Client: The target is a SKP1 component POZ domain-containing protein from Marchantia polymorpha: MDRKAADNNKTMDAEMKVNMVRLMSSDGEIFELEEEAASQSQAIKSLIETLGTDEPIQLPYVSRKILATMVRICKSKLESQNLLKRSNQKS

The starting binder is a nanobody, numbered sequentially along its chain: QVQLQESGGGLVQAGGSLRLSCAASGGTDSIFSMAWFRQAPGKAREFAAGILIVTADIDYEDSVKGRFTISRDNAKNTMYLQMNSLKPEDTAVYYCAASTDLNIVDVSPEEDYAYWGKGTQVTVSS

Backbone model:
Amino acid sequence: MDRKAADNNKTMDAEMKVNMVRLMSSDGEIFELEEEAASQSQAIKSLIETLGTDEPIQLPYVSRKILATMVRICKSKLESQNLLKRSNQKS
Amino acid sequence: QVQLQESGGGLVQAGGSLRLSCAASGGTDSIFSMAWFRQAPGKAREFAAGILIVTADIDYEDSVKGRFTISRDNAKNTMYLQMNSLKPEDTAVYYCAASTDLNIVDVSPEEDYAYWGKGTQVTVSS
Repeated sequence: MDRKAADNNKTMDAEMKVNMVRLMSSDGEIFELEEEAASQSQAIKSLIETLGTDEPIQLPYVSRKILATMVRICKSKLESQNLLKRSNQKS
Repeated sequence: QVQLQESGGGLVQAGGSLRLSCAASGGTDSIFSMAWFRQAPGKAREFAAGILIVTADIDYEDSVKGRFTISRDNAKNTMYLQMNSLKPEDTAVYYCAASTDLNIVDVSPEEDYAYWGKGTQVTVSS
């Protein structure tokens, strides 16, 4: 089934591709996280859309402590969203 | 618990300048937006200036654009409002407000702010 094998390869490639974004705090610390996690912040999502992810996104008013808190919240929101998706797929 | 303390208010002649400070303490690692609101005698409190800390995006109410400048000192967790070319209609109590909601992208709605200072009086004499 060549067509099905090719489709599985395209789906696997897309699912295995994890776009990372680097955020730089005002005091120069870099935090790296999945783009989908960073996009849980609408403000950061807008920056990603404007600036892309090739270079670290500088956050001049965000200290390392604020950025750490934001990253933790973003990852937690994504994890909760993913758990809900799995629950809905079972039904 | 976030606590906000305004300072720098006072009496100033029309055309003069004044700089307000808002020092934040308690839970400051979760503050994602801050704003200045003002309330003139007998009027509703209105948005004056605000900053989305995550992106450094700043918004001003139209009547203060070009005269007021918001800034922030990250090390001191302090927001400032530089007020130049002051007019008698700028006379008000100025309040500092803060939000810990990461989903806020518009800094102007009063209802989005859970934490407020006690306010500082600015009086502009003609």

Where do they meet?

Consultant: Every structure and binding outcome here is computed, not measured. The site includes two helical stretches of the target, Gln40 to Leu47 and Lys65 to Lys77, and a loop carrying Pro60 and Tyr61. All three binder CDRs reach it, and framework Asn74 hydrogen-bonds to the target's Pro60 backbone.

Client: The first mutant changes isoleucine 31 to leucine and isoleucine 51 to lysine. Ile31 has no stable contact, and Ile51 grazes the target's Tyr61. Does this weaken the interaction?

Consultant: Yes, it is predicted to. Both positions touch much what they did, while binder Val54 trades the target's Ala43 for Leu59. Lysine may unsettle CDR2, but the swaps cannot be separated.

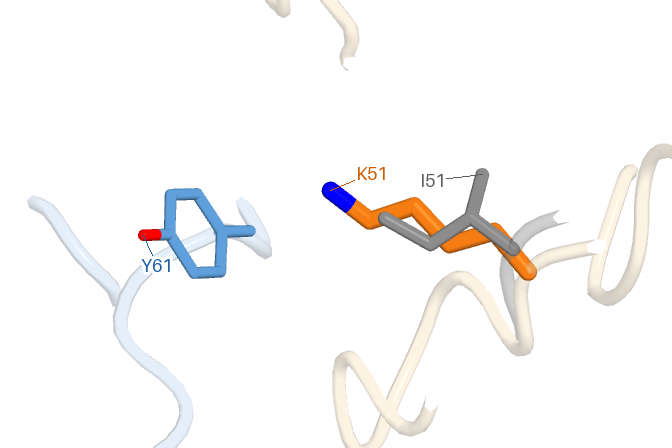
Isoleucine 51 to lysine beside target Tyr61, with the old side chain gray, the new one orange and target residues blue. In every panel, a dashed line is a polar contact in that particular model; some don't hold up in repeat predictions, and the text doesn't count them.

Client: Phe32 in CDR1 rests on the target's Ile66, Met70 and Ile73. Is phenylalanine 32 to leucine worse than the running best?

Consultant: No, it is predicted to be equivalent, so the start stays. Leucine only brushes Met70, suggesting the ring's broad coverage is dispensable.

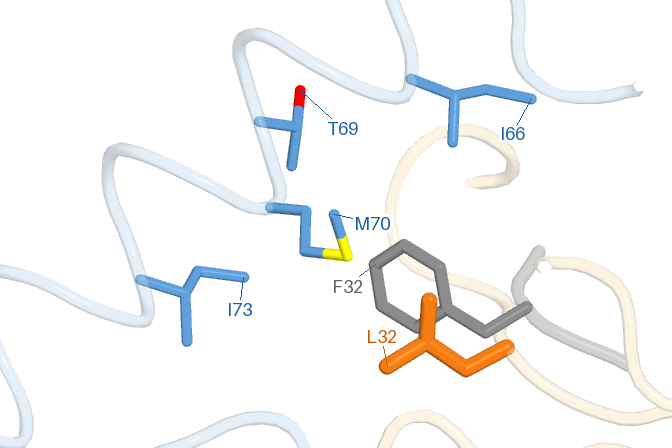
Phenylalanine 32 to leucine, with target Ile66, Met70 and Ile73.

Client: Asn103 in CDR3 hydrogen-bonds to the target's Lys77. Would asparagine 103 to tryptophan destabilise the complex?

Consultant: No, predicted stability stays about the same, and it is not kept. The ring lies against the target's Gln40, Ser41, Ile73 and Lys77, perhaps offsetting the lost bond.

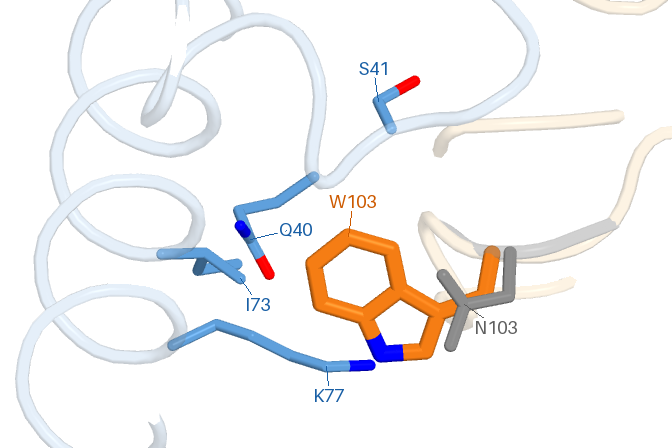
Asparagine 103 to tryptophan, with target Gln40, Ser41, Ile73 and Lys77.

Client: Leu102 sits against the target's Ser41, Met70 and Ile73. Does leucine 102 to proline gain or lose affinity?

Consultant: It is predicted to lose a great deal, with no reliable binding arrangement. Proline shortens the side chain and constrains the backbone, which probably deforms CDR3.

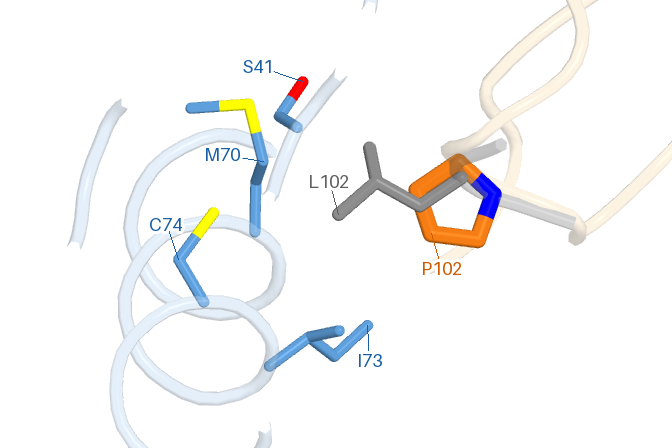
Leucine 102 to proline, with target Ser41, Met70 and Ile73.

Client: In CDR2, Ile53 skims the target's Tyr61 and Val62, while Val54 meets Ala43, Ile44 and Met70. Evaluate isoleucine 53 to valine with valine 54 to tyrosine.

Consultant: Predicted affinity falls sharply, and the binder finds no convincing position. Tyrosine may be too bulky between the helices, though either swap could be responsible.

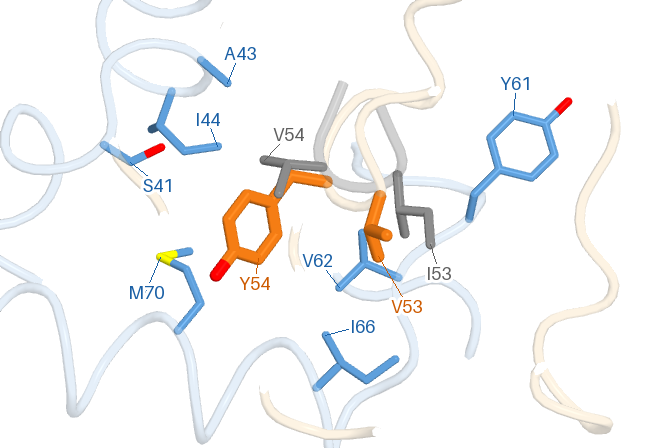
Valine 54 to tyrosine and isoleucine 53 to valine, with target Ala43, Ile44, Tyr61 and Met70.

Client: Thr55 touches the target's Ala43 and Leu47. Does threonine 55 to valine weaken the interaction?

Consultant: Yes, in the prediction. Valine adds the target's Ile44, but binder Val54 loses Ala43. The two side chains are similar in shape, so threonine's hydroxyl may matter.

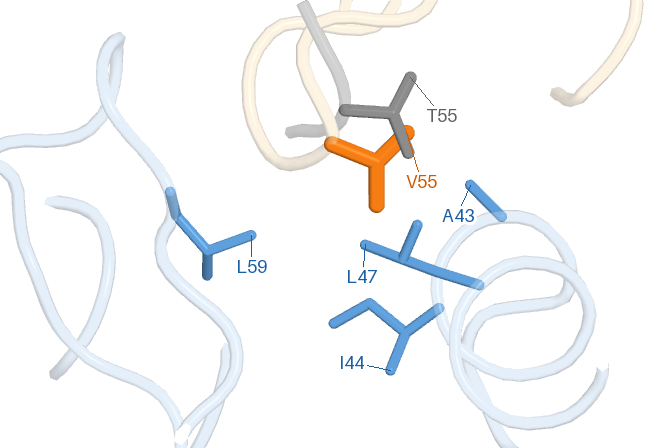
Threonine 55 to valine, with target Ala43, Ile44 and Leu47.

Client: Back to Val54, against the target's Ala43, Ile44 and Met70. Is valine 54 to proline worse than the running best?

Consultant: No, the computed result is equivalent. Proline retains Ala43 and Met70, so the Ile44 contact seems optional.

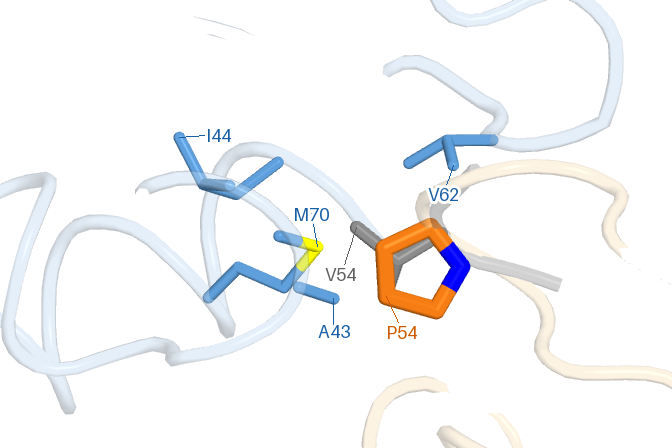
Valine 54 to proline, with target Ala43, Ile44 and Met70.

Client: Would valine 54 to glutamine, at that same spot, destabilise the complex?

Consultant: No, stability is expected to hold. Glutamine also keeps the target's Ala43 and Met70, and a new hydrogen bond to Ser41 may pay for its polarity. Valine stays.

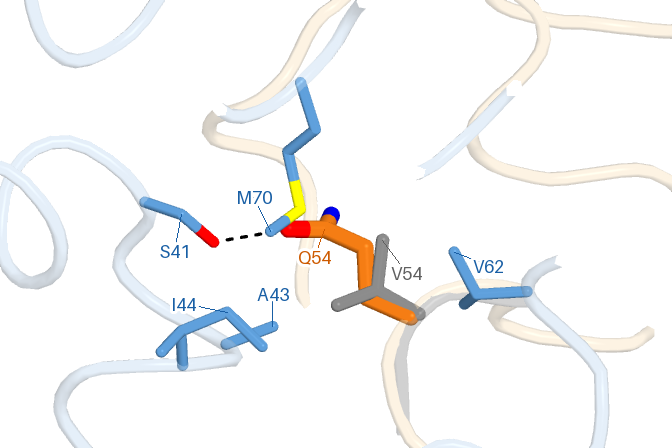
Valine 54 to glutamine, with target Ser41, Ala43 and Met70.

Client: Ala56 contacts the target's Tyr61, and Leu102 its Ser41, Met70 and Ile73. Assess alanine 56 to phenylalanine with leucine 102 to methionine.

Consultant: The pair is predicted to lose affinity. Phenylalanine still meets Tyr61, while methionine leaves Met70 and adds the target's Gln40, Cys74 and Lys77. Binder Asn103 switches its hydrogen bond from Lys77 to the Gln42 backbone. Either larger residue might disturb the fit.

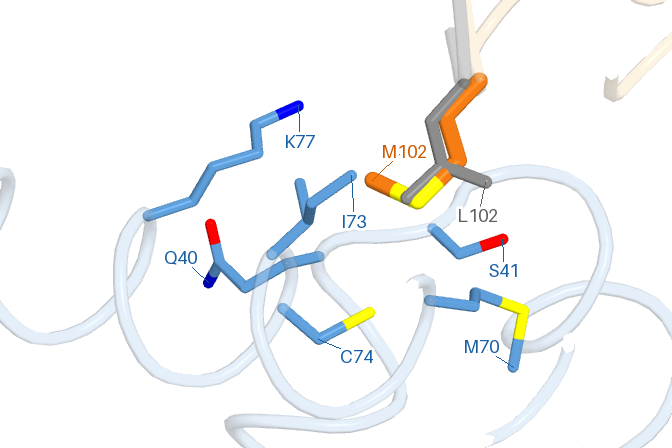
Leucine 102 to methionine, with target Gln40, Ser41, Met70, Ile73, Cys74 and Lys77.

Client: Leu52 in CDR2 only just reaches the target's Ala43. What is the effect of leucine 52 to glycine?

Consultant: Predicted affinity decreases. Binder Leu102 gains the target's Cys74, but Val54 loses Ile44, and Thr55 loses Ala43 and Leu47. Glycine makes no lasting contact and probably loosens the loop.

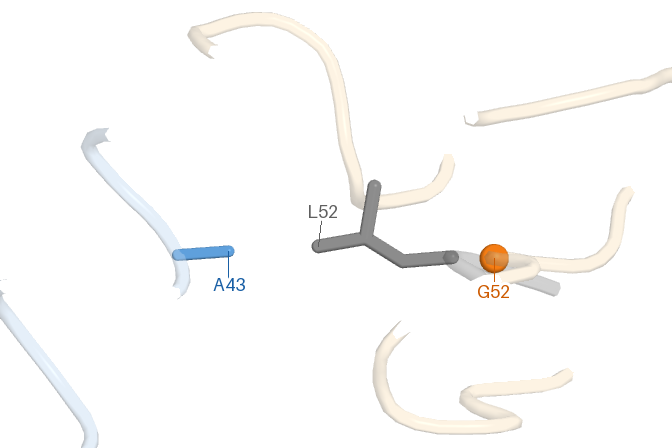
Leucine 52 to glycine, with target Ala43.

Client: Asp29 in CDR1 lies against the target's Lys65. Does aspartate 29 to leucine weaken the interaction?

Consultant: No, the modelled interaction tightens, and this becomes the running best. Leucine keeps Lys65 and adds Ile66 and Thr69, probably covering nonpolar surface on that helix.

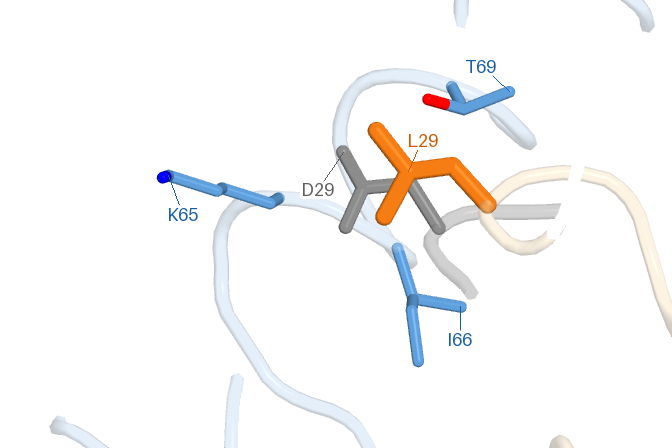
Aspartate 29 to leucine, with target Lys65, Ile66 and Thr69.

Client: With Leu29 in place, Leu52 has no persistent target contact. Is leucine 52 to serine worse than the running best?

Consultant: Yes, far worse in the prediction, with no dependable placement on the target. Direct contacts do not explain it; the loop's shape may change.

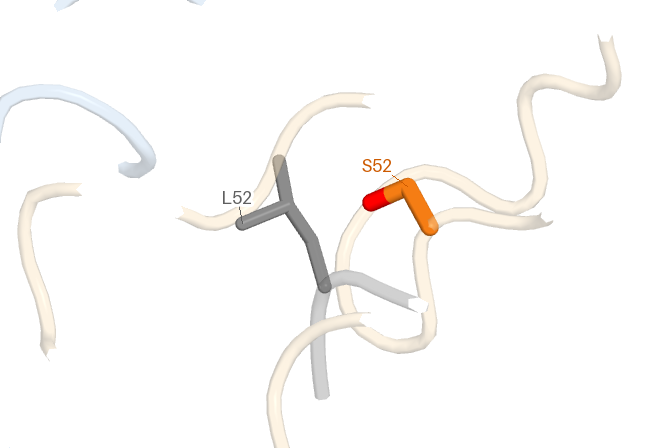
Leucine 52 to serine, with no target residue close enough to draw.

Client: Asn103 now leans on the target's Gln42, and Ala114 in CDR3 has no regular contact. Would asparagine 103 to aspartate with alanine 114 to aspartate destabilise the complex?

Consultant: Yes, that is the prediction. Asp103 forms a salt bridge with the target's Lys77, Asp114 stays uninvolved, and binder Val105 gains Ala43 while Leu29 loses Ile66. The bridge apparently fails to cover the pair's cost.

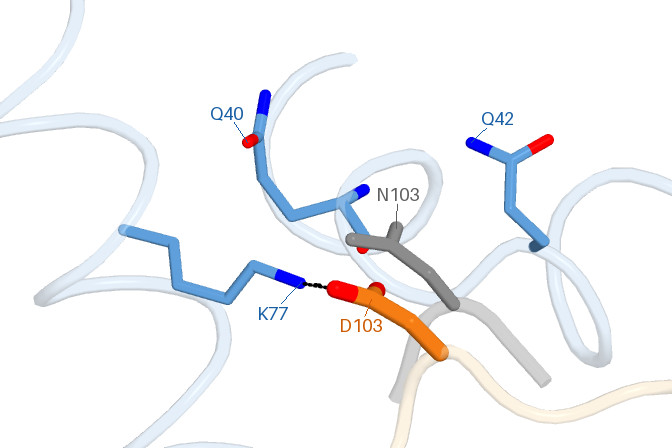
Asparagine 103 to aspartate, with target Gln40, Gln42 and Lys77.

Client: Thr55 still meets the target's Ala43 and Leu47. Does threonine 55 to isoleucine gain or lose affinity?

Consultant: A large loss is predicted, although the contacts are unchanged. Taken with valine, this suggests the position prefers something small and polar despite its hydrophobic neighbours.

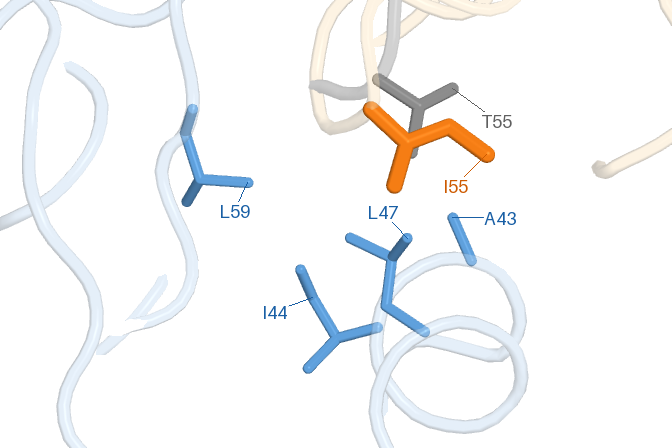
Threonine 55 to isoleucine, with target Ala43, Ile44 and Leu47.

Client: Leu29 covers the target's Lys65, Ile66 and Thr69, and Asn103 touches Gln42. Evaluate leucine 29 to glycine with asparagine 103 to alanine.

Consultant: Computed affinity drops steeply. Glycine merely grazes Ile66 and Thr69, and alanine hardly reaches Gln42. Lost packing at either position could be the cause.

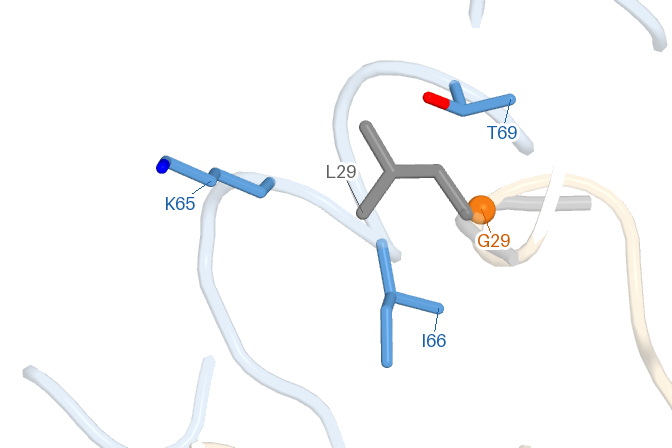
Leucine 29 to glycine, with target Lys65, Ile66 and Thr69.

Client: Phe32 now contacts the target's Met70 and Ile73, and Thr55 its Ala43 and Leu47. Does phenylalanine 32 to isoleucine with threonine 55 to tryptophan weaken the interaction?

Consultant: Yes, severely in the prediction, leaving no credible complex. Crowding by tryptophan would fit the other swaps at 55, but it is not isolated here.

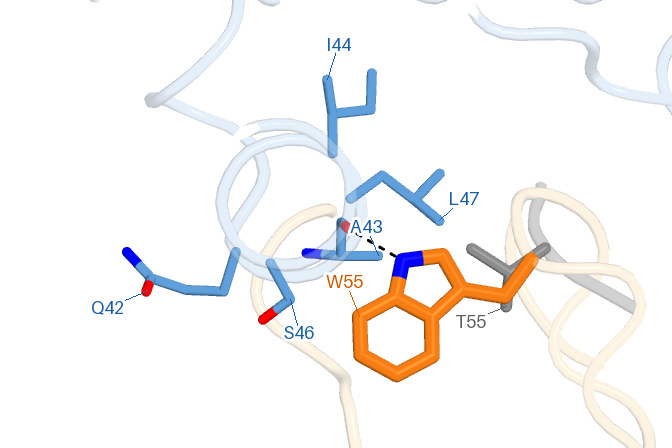
Threonine 55 to tryptophan, with target Gln42, Ala43, Ser46 and Leu47.

Client: Take Leu29 again, on the target's Lys65, Ile66 and Thr69. Is leucine 29 to glutamate worse than the running best?

Consultant: Yes, it is predicted to be worse. Glutamate touches the same residues without a salt bridge, so it may bring an unpaired charge to surface that leucine suits.

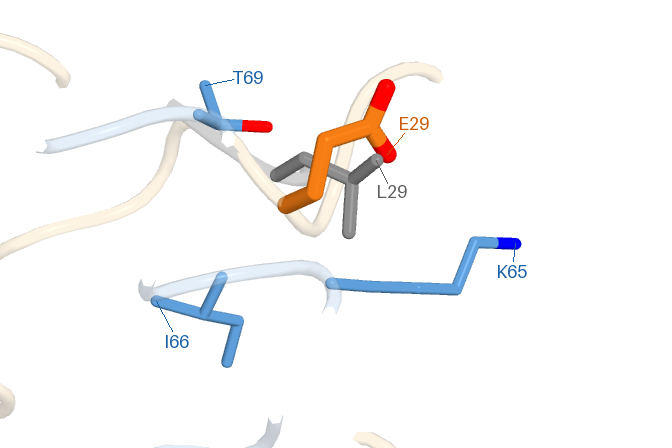
Leucine 29 to glutamate, with target Lys65, Ile66 and Thr69.

Client: Leu29 has those same contacts, and Leu52 has none that last. Would leucine 29 to aspartate with leucine 52 to serine destabilise the complex?

Consultant: No, the complex is predicted to be far more stable, and this becomes the running best. Asp29 forms a salt bridge with the target's Lys65, and Ser52 brushes Tyr61. Binder Val54 loses Ile44, but Leu102's backbone hydrogen-bonds to the target's Ser41 and Ala43 backbone, and Asn103 to the Gln42 backbone. Serine may let the loops reseat, though only with a suitable residue at 29, since it fares badly alongside Leu29.

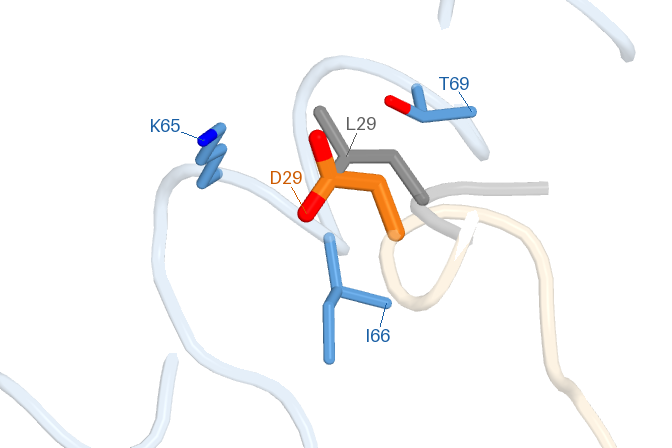
Leucine 29 to aspartate, with target Lys65, Ile66 and Thr69.

Client: Which design is best overall?

Consultant: That last mutant: QVQLQESGGGLVQAGGSLRLSCAASGGTDSIFSMAWFRQAPGKAREFAAGISIVTADIDYEDSVKGRFTISRDNAKNTMYLQMNSLKPEDTAVYYCAASTDLNIVDVSPEEDYAYWGKGTQVTVSS

With Asp29 restored, it differs from the start only by leucine 52 to serine, yet its predicted binding is far better and its modelled interface is confident.

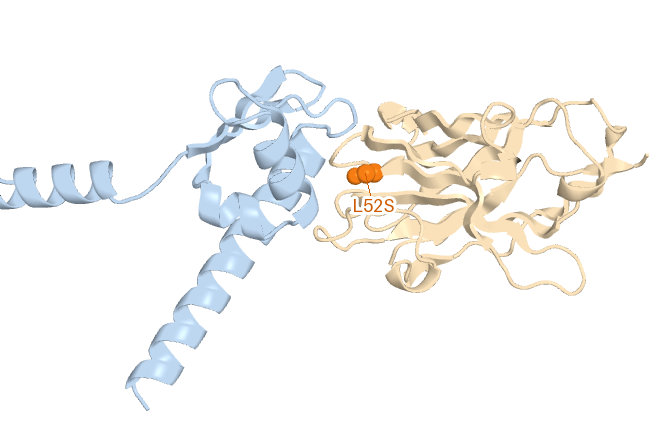
The final complex, with the target pale blue, the binder pale orange and the changed side chain, Ser52, as orange spheres.

Client: So what does this target want from a binder?

Consultant: The predictions favor hydrophobic cover for the target's Met70 and Ile73, supplied by binder Leu102 and Phe32, with leucine tolerated at 32. They favor a CDR3 that hydrogen-bonds along the target's Ser41 to Ala43 through residues 102 and 103. The target's Tyr61 is surrounded by binder Ile51, Ile53, Ala56, Arg72 and Asn74.

Against the target's Ala43 and Leu47, they favor threonine at binder position 55, while 54 accepts valine, proline or glutamine. Positions 29 and 52 are best chosen together: leucine at 29 helps alongside Leu52, but aspartate facing the target's Lys65, combined with Ser52, does best. They disfavor proline at 102, glycine at 52, glutamate at 29 and hydrophobic replacements at 55, even where contacts hold or increase.